# Mutating a nanobody against an Enterococcus flavodoxin domain

The target is a flavodoxin domain-containing protein from Enterococcus asini, and the binder is a nanobody. Every structure and outcome here is a computational prediction, with nothing measured experimentally.

Target sequence: MEKVVIYATKTGTSAAVAEKIAQEQKAERYSYKEMPSLTKEQAVIYVGSIYAGQILGLEKVAKRLAAASEVTLVTVGLMAPELAETQKLRAAAIKKAQSKGDFLLGAHFSLQGSLDLDKLSFPQRTLIKAMYKQGKKNPTGELGSIVTALENFQPFEWIQVTEVLEKLSV

Starting nanobody: EVKLVESGGGLVQPGGSLRLSCAASGFSISSAYMGWYRQTPGKQRDLVADISSGGGTDYGDSVKGRFTISRDNTKNTVYLQMNSLKPEDTAVYYCAALFAENLDEPYWGQGTQVTVSS

The predicted pose of the binder on its target:
Amino acid sequence: MEKVVIYATKTGTSAAVAEKIAQEQKAERYSYKEMPSLTKEQAVIYVGSIYAGQILGLEKVAKRLAAASEVTLVTVGLMAPELAETQKLRAAAIKKAQSKGDFLLGAHFSLQGSLDLDKLSFPQRTLIKAMYKQGKKNPTGELGSIVTALENFQPFEWIQVTEVLEKLSV
Amino acid sequence: EVKLVESGGGLVQPGGSLRLSCAASGFSISSAYMGWYRQTPGKQRDLVADISSGGGTDYGDSVKGRFTISRDNTKNTVYLQMNSLKPEDTAVYYCAALFAENLDEPYWGQGTQVTVSS
Repeated sequence: MEKVVIYATKTGTSAAVAEKIAQEQKAERYSYKEMPSLTKEQAVIYVGSIYAGQILGLEKVAKRLAAASEVTLVTVGLMAPELAETQKLRAAAIKKAQSKGDFLLGAHFSLQGSLDLDKLSFPQRTLIKAMYKQGKKNPTGELGSIVTALENFQPFEWIQVTEVLEKLSV
Repeated sequence: EVKLVESGGGLVQPGGSLRLSCAASGFSISSAYMGWYRQTPGKQRDLVADISSGGGTDYGDSVKGRFTISRDNTKNTVYLQMNSLKPEDTAVYYCAALFAENLDEPYWGQGTQVTVSS
């Protein structure tokens, strides 16, 4: 079974994850905007960032992905993957994408991304400061996760990708 | 596609009231941080009021006690009730949305003008 890696990113984390997966799987990788036609002899690994409650690009290419034997999803977003709220939100995004195209979902791996605060615009920082203040006051749900991330800002934790690669080799 | 459309701005006398609406499409407001910000020419946008996905609210110091943020998830709309308006409340009011999963991309409406004229 030939593997093909497709990625969708705005800040680059999902592209970097896709590159590592493609290297280890000895697979070709493509941006979702430039992905090739697929066949049933191919299995897709789709690495997509979460934006506005959706997996970037996935709804747009869902019909084309249906040509592959299966699609493994690797999602990247700032919320902690073990939280019930994260799981519910990302599952809803997957179901919405499947309503747009009849692709077969294999496995789903949820990753926690990172944020470079130094690259944010002033309006972005203003909104984030307001969210941070509210999260400190009411530290539940997504706000609690964001406050923790902002107070303990770290580079992307690559052990998450090692865990994905171990599962793919089985 | 994410879209935010403000309405309800206008001209009002000091002491009067207005209710702003922000109709959202392309996402559920229950899954996002939503807020009202205001801006006067030459200045940065300032927080007026915000509401988290869990329903918690906060207010800027100058509007606390006079303004109330609320939402109606069935209409996918966020409101700002503005009472006891003062000339210093004159500004363009913007609705904003931000998602915990992608803090790098906030969404803004086009703004609605509120003018409190003595």

Residues are numbered sequentially along each chain, not by an antibody scheme. The nanobody's CDR3 loop lies across target loops carrying Lys10, Tyr51 and Leu78 and reaches the neighboring helices. Its CDR1, CDR2 and framework meet the target's helical stretch from Phe122 to Lys137. Each mutant is compared with the parent sequence, meaning the best design so far.

1. D58T/F99M/N102H/L103T ranks far lower. In the parent sequence, Asp58 forms a salt bridge with target Lys137, Phe99 and Asn102 meet the target's Tyr51–Ala52 loop, and Leu103 sits among hydrophobic side chains. The mutant cannot be placed reliably, and no single mutation can be blamed.

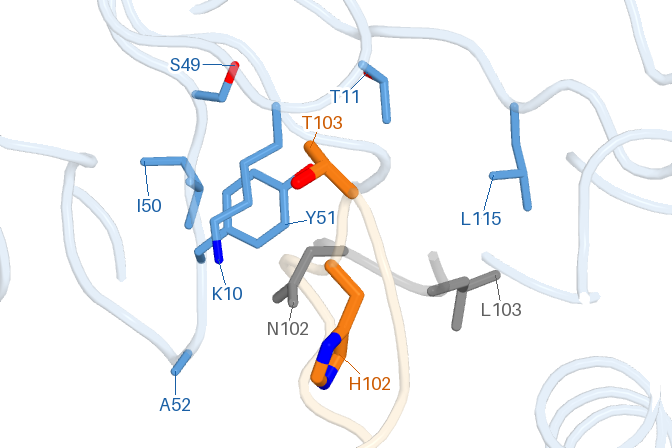
L103T and N102H laid onto the parent's pose near target Tyr51, Ala52 and Leu115, with old side chains gray, new ones orange and target residues blue. Dashes in these pictures mark polar contacts in a single prediction; only those that persist from model to model count as bonds in the text.

2. P106I ranks higher and becomes the parent sequence. Isoleucine keeps proline's contact with target Gln124 but leaves Leu127. Elsewhere, binder Tyr33 and Tyr37 gain hydrogen bonds to the target backbone at Ala130 and Pro123, while some other contacts disappear. Removing the rigid proline may let the nanobody settle differently against this helix.

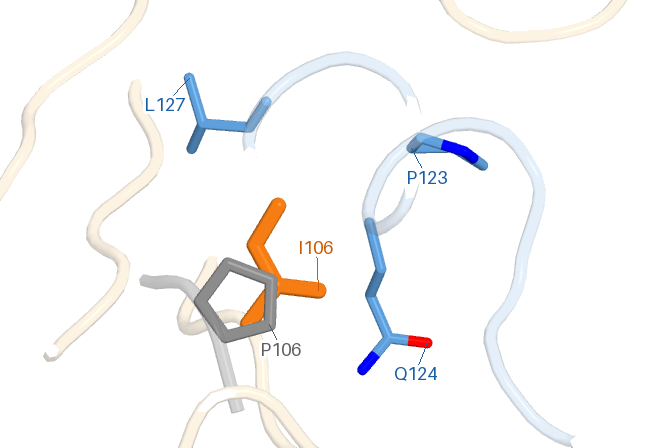
P106I beside target Pro123, Gln124 and Leu127.

3. A100F ranks higher and is carried forward. Alanine touches target Met79, Glu142 and Ile146; phenylalanine gives up Glu142 and adds Met131 and Leu143. Fuller coverage of this hydrophobic patch plausibly outweighs a lost hydrogen bond between binder Ser53 and target Glu142.

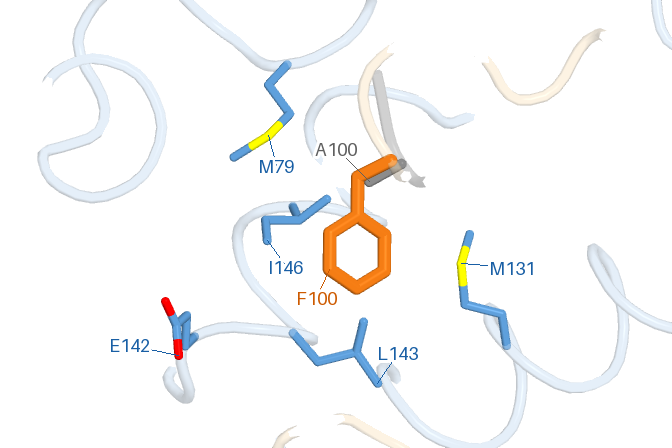
A100F among target Met79, Met131, Leu143 and Ile146.

4. G35T/L98K/F100M/L103T falls far below the parent sequence, with no dependable pose. Binder Leu98, Phe100 and Leu103 all rest on hydrophobic target residues. A charge beside target Leu127 and Ile128, or a small polar threonine beside Leu78 and Leu115, could be costly, though these effects are not separated.

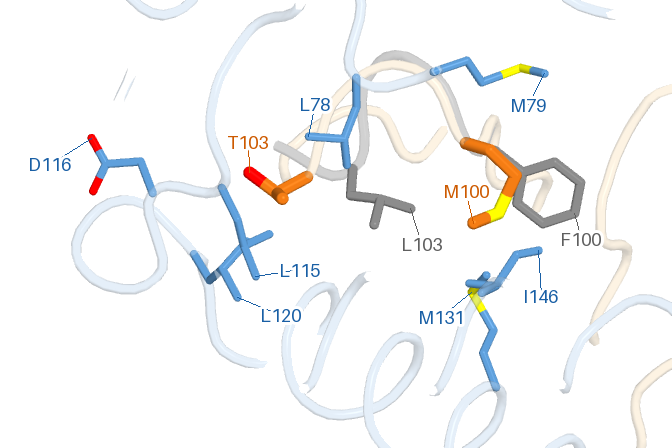
F100M and L103T near target Leu78, Met79, Leu115 and Met131.

5. L98I ranks about the same, so the parent sequence stays. Both isomers lie against target Leu127 and Ile128, suggesting that either shape serves. A new backbone hydrogen bond from binder Gly26 to target Gln54 brings no clear benefit.

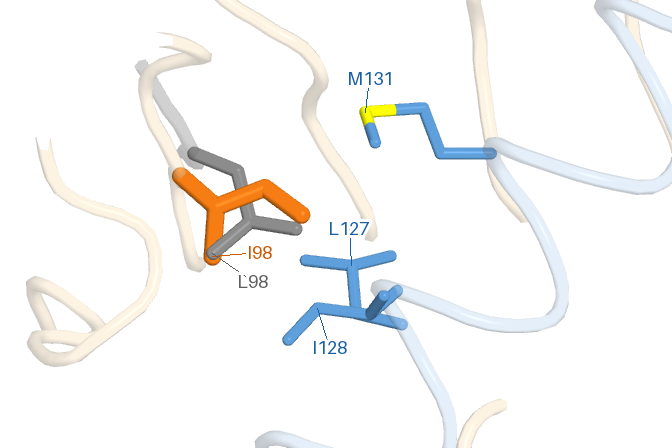
L98I beside target Leu127, Ile128 and Met131.

6. With E101D, the ranking is essentially unchanged, and glutamate stays. Aspartate preserves the salt bridge to target Arg90, the hydrogen bonds to the backbone of Leu78 and Met79, and the surrounding packing. The site appears to accept a carboxylate at either length.

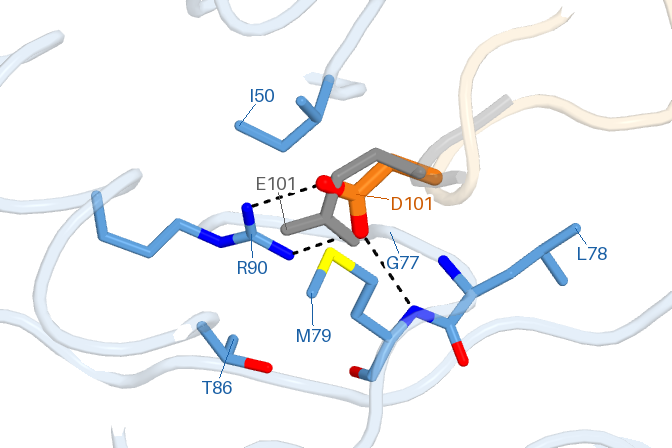
E101D with target Leu78, Met79 and Arg90.

7. D104F ranks far lower. Phenylalanine reaches target Leu78 and Leu115 but loses aspartate's packing and hydrogen bond with Tyr51. Binder Asn102 also loses its hydrogen bond to the backbone of target Ala52. The added hydrophobic contact apparently cannot replace these polar links.

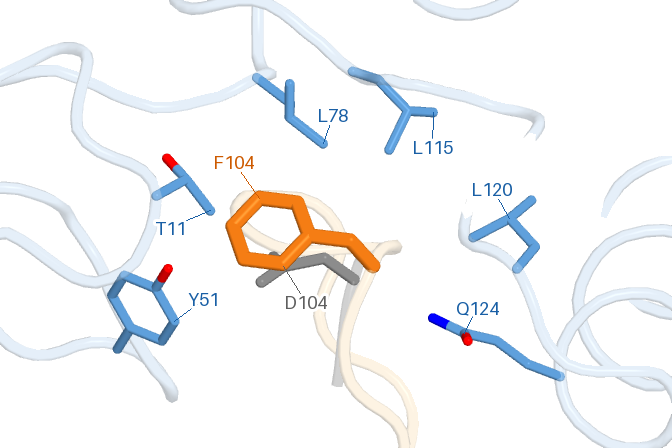
D104F among target Thr11, Tyr51, Leu78 and Leu115.

8. E101Y drops the design far down the ranking. Tyrosine touches target Met79 and Leu89, but the Arg90 salt bridge and the hydrogen bonds to Leu78 and Met79 are gone. Binder Asp104 also parts from target Tyr51, suggesting that a bulky, neutral ring here disturbs more of CDR3.

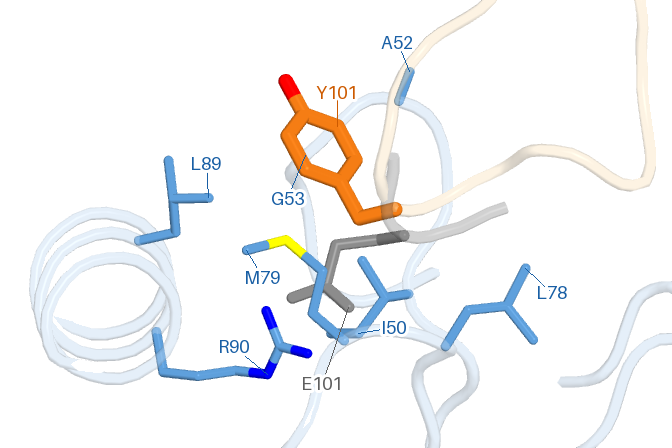
E101Y near target Leu78, Met79, Leu89 and Arg90.

9. N102S comes out about level and is not kept. Serine still touches target Tyr51 but lacks asparagine's hydrogen bond to the Ala52 backbone. That bond may be dispensable, or offset by new contacts from binder Leu103 and Tyr107 to target Leu150 and Ala52, respectively.

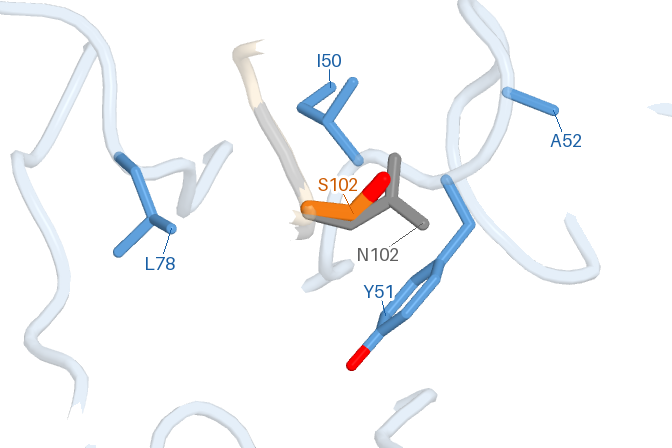
N102S beside target Tyr51 and Ala52.

10. E101P ranks far lower, and its placement is uncertain. Proline has neither the carboxylate that pairs with target Arg90 nor a backbone NH to donate a hydrogen bond, and it restricts the loop's shape. Any of these could undo glutamate's fit against target Leu78 and Met79.

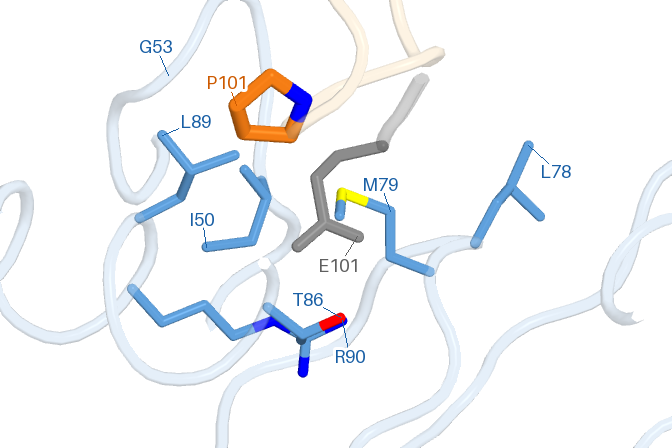
E101P laid onto the parent's pose near target Leu78, Met79 and Arg90.

11. Y33L/A96V/F99E/D104I lands far below the parent sequence, without a trustworthy pose. The mutations remove binder Tyr33's ring from the target helix, put a charge near target Ala52, and take away the side chain that hydrogen-bonds to target Tyr51. That last loss echoes D104F, but its share here is unknown.

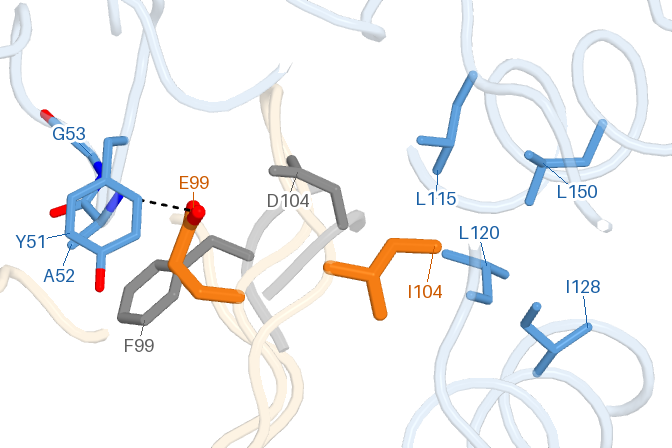
D104I and F99E near target Tyr51, Ala52 and Leu115.

12. I106L makes little difference to the ranking, so isoleucine remains. Leucine holds the contact with target Gln124 and adds Pro123. Either aliphatic side chain seems to suit this end of the helix.

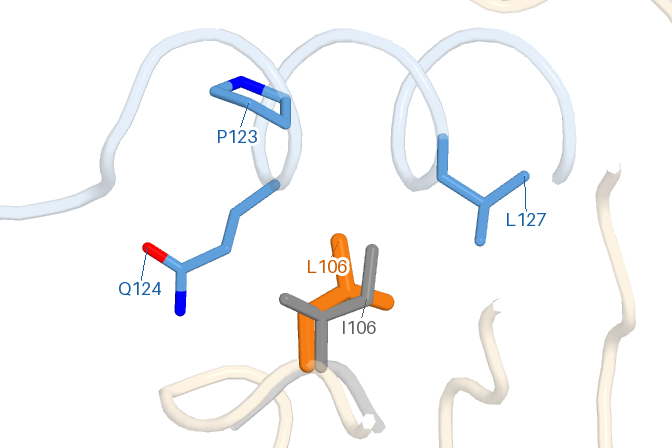
I106L beside target Pro123, Gln124 and Leu127.

13. Y33I/G56R/L103I/Y107W ranks far lower and yields no reliable complex. In the parent sequence, Gly56 and Tyr107 only graze the target, whereas Tyr33 and Leu103 are well packed. Added bulk at the edges or altered shape in the packed positions could each be responsible.

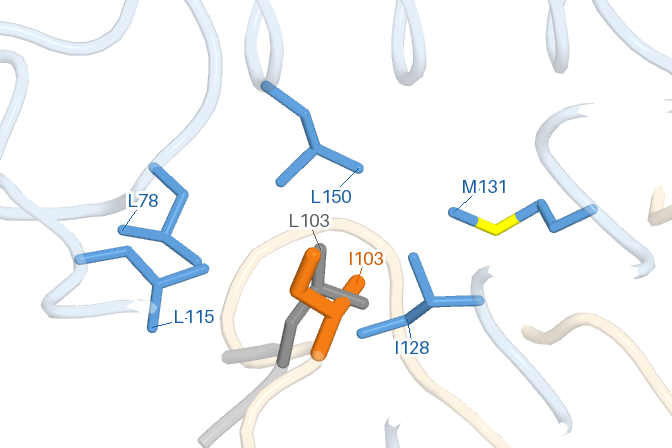
L103I among target Leu78, Leu115, Ile128 and Met131.

14. S31I/Y33F/L98I/F100V ranks higher, and all its mutations enter the parent sequence. Binder Ile31 rests against target Leu89, which serine hardly reached. Binder Phe33 and Ile98 keep their predecessors' packing partners, while Val100 retains target Met79, Met131 and Ile146 but loses Leu143. Binder Gly26 and Asp50 gain hydrogen bonds to target Gln54 and Gln134, respectively, as binder Thr57 loses its own to Gln134. L98I alone was neutral, so the gain presumably involves the other mutations or their combination.

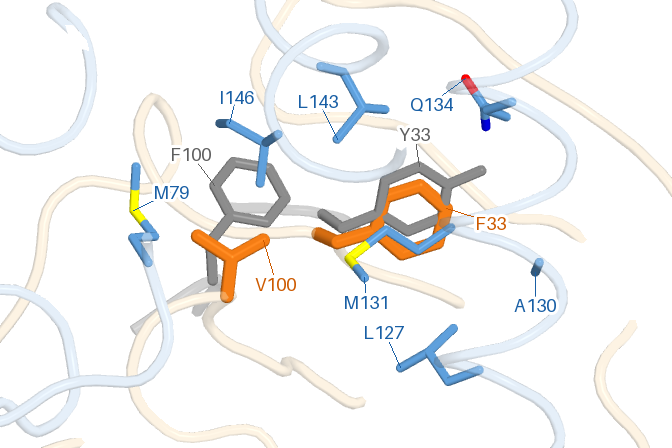
Y33F and F100V near target Met79, Met131, Gln134 and Ile146.

15. For E105F, the ranking is far lower. Phenylalanine still touches target Tyr51 but cannot form glutamate's salt bridge with Lys10, and the bridge from binder Asp58 to target Lys137 also disappears. New packing elsewhere does not seem to compensate for the lost charge pairs.

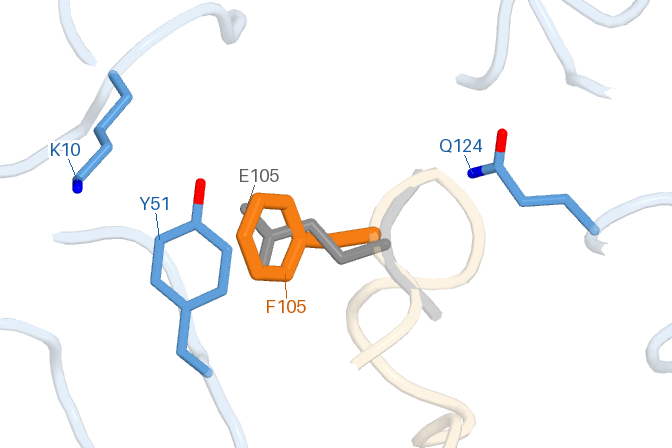
E105F with target Lys10, Tyr51 and Gln124.

16. T57A roughly ties with the parent sequence and is not adopted. Both side chains only brush target Gln134 and Lys137, which may explain the indifference. Binder Asp50 gains contact with target Ala130, while binder Asp58 loses its salt bridge to target Lys133.

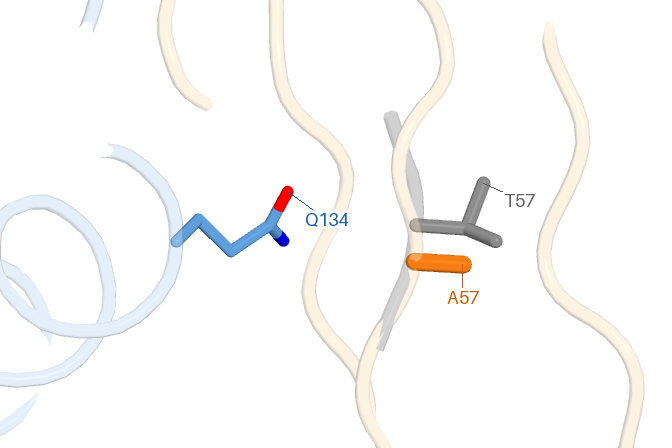
T57A near target Gln134.

The best design overall is mutant 14, which carries S31I/Y33F/L98I/A100V/P106I relative to the start. It ranks far higher than the starting nanobody, and its interface is predicted with confidence.

Final sequence: EVKLVESGGGLVQPGGSLRLSCAASGFSISIAFMGWYRQTPGKQRDLVADISSGGGTDYGDSVKGRFTISRDNTKNTVYLQMNSLKPEDTAVYYCAAIFVENLDEIYWGQGTQVTVSS

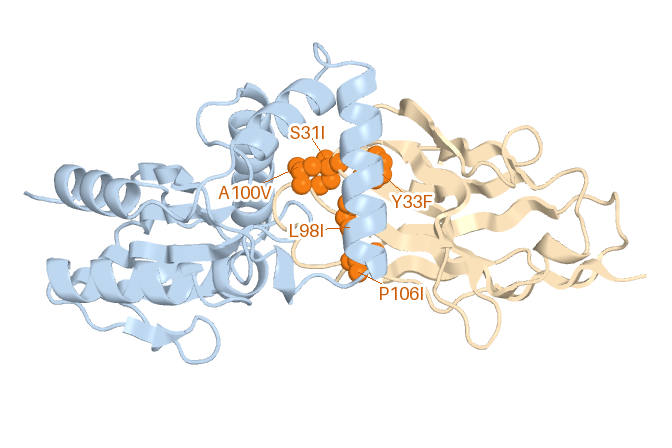
The final complex, with the target pale blue, the binder pale orange and side chains that differ from the start as orange spheres.

Against this target, the predictions favor a CDR3 that combines acidic anchors with hydrophobic packing. Binder position 101 does best with glutamate or aspartate, facing target Arg90 and the Leu78–Met79 backbone. Binder Asp104 pairs with target Tyr51, and binder Glu105 with target Lys10. The clearest things to avoid are aromatic replacements for these acids and proline at 101.

Around those anchors, the favored binder side chains are nonpolar: leucine or isoleucine at 98 and 106, and phenylalanine at 100, or valine there alongside Ile31, Phe33 and Ile98. Keeping Leu103 and an aromatic ring at 33 looks prudent, although the evidence comes only from mutants with several mutations. Binder positions 57 and 102 appear more forgiving, accepting alanine and serine, respectively, with little predicted effect.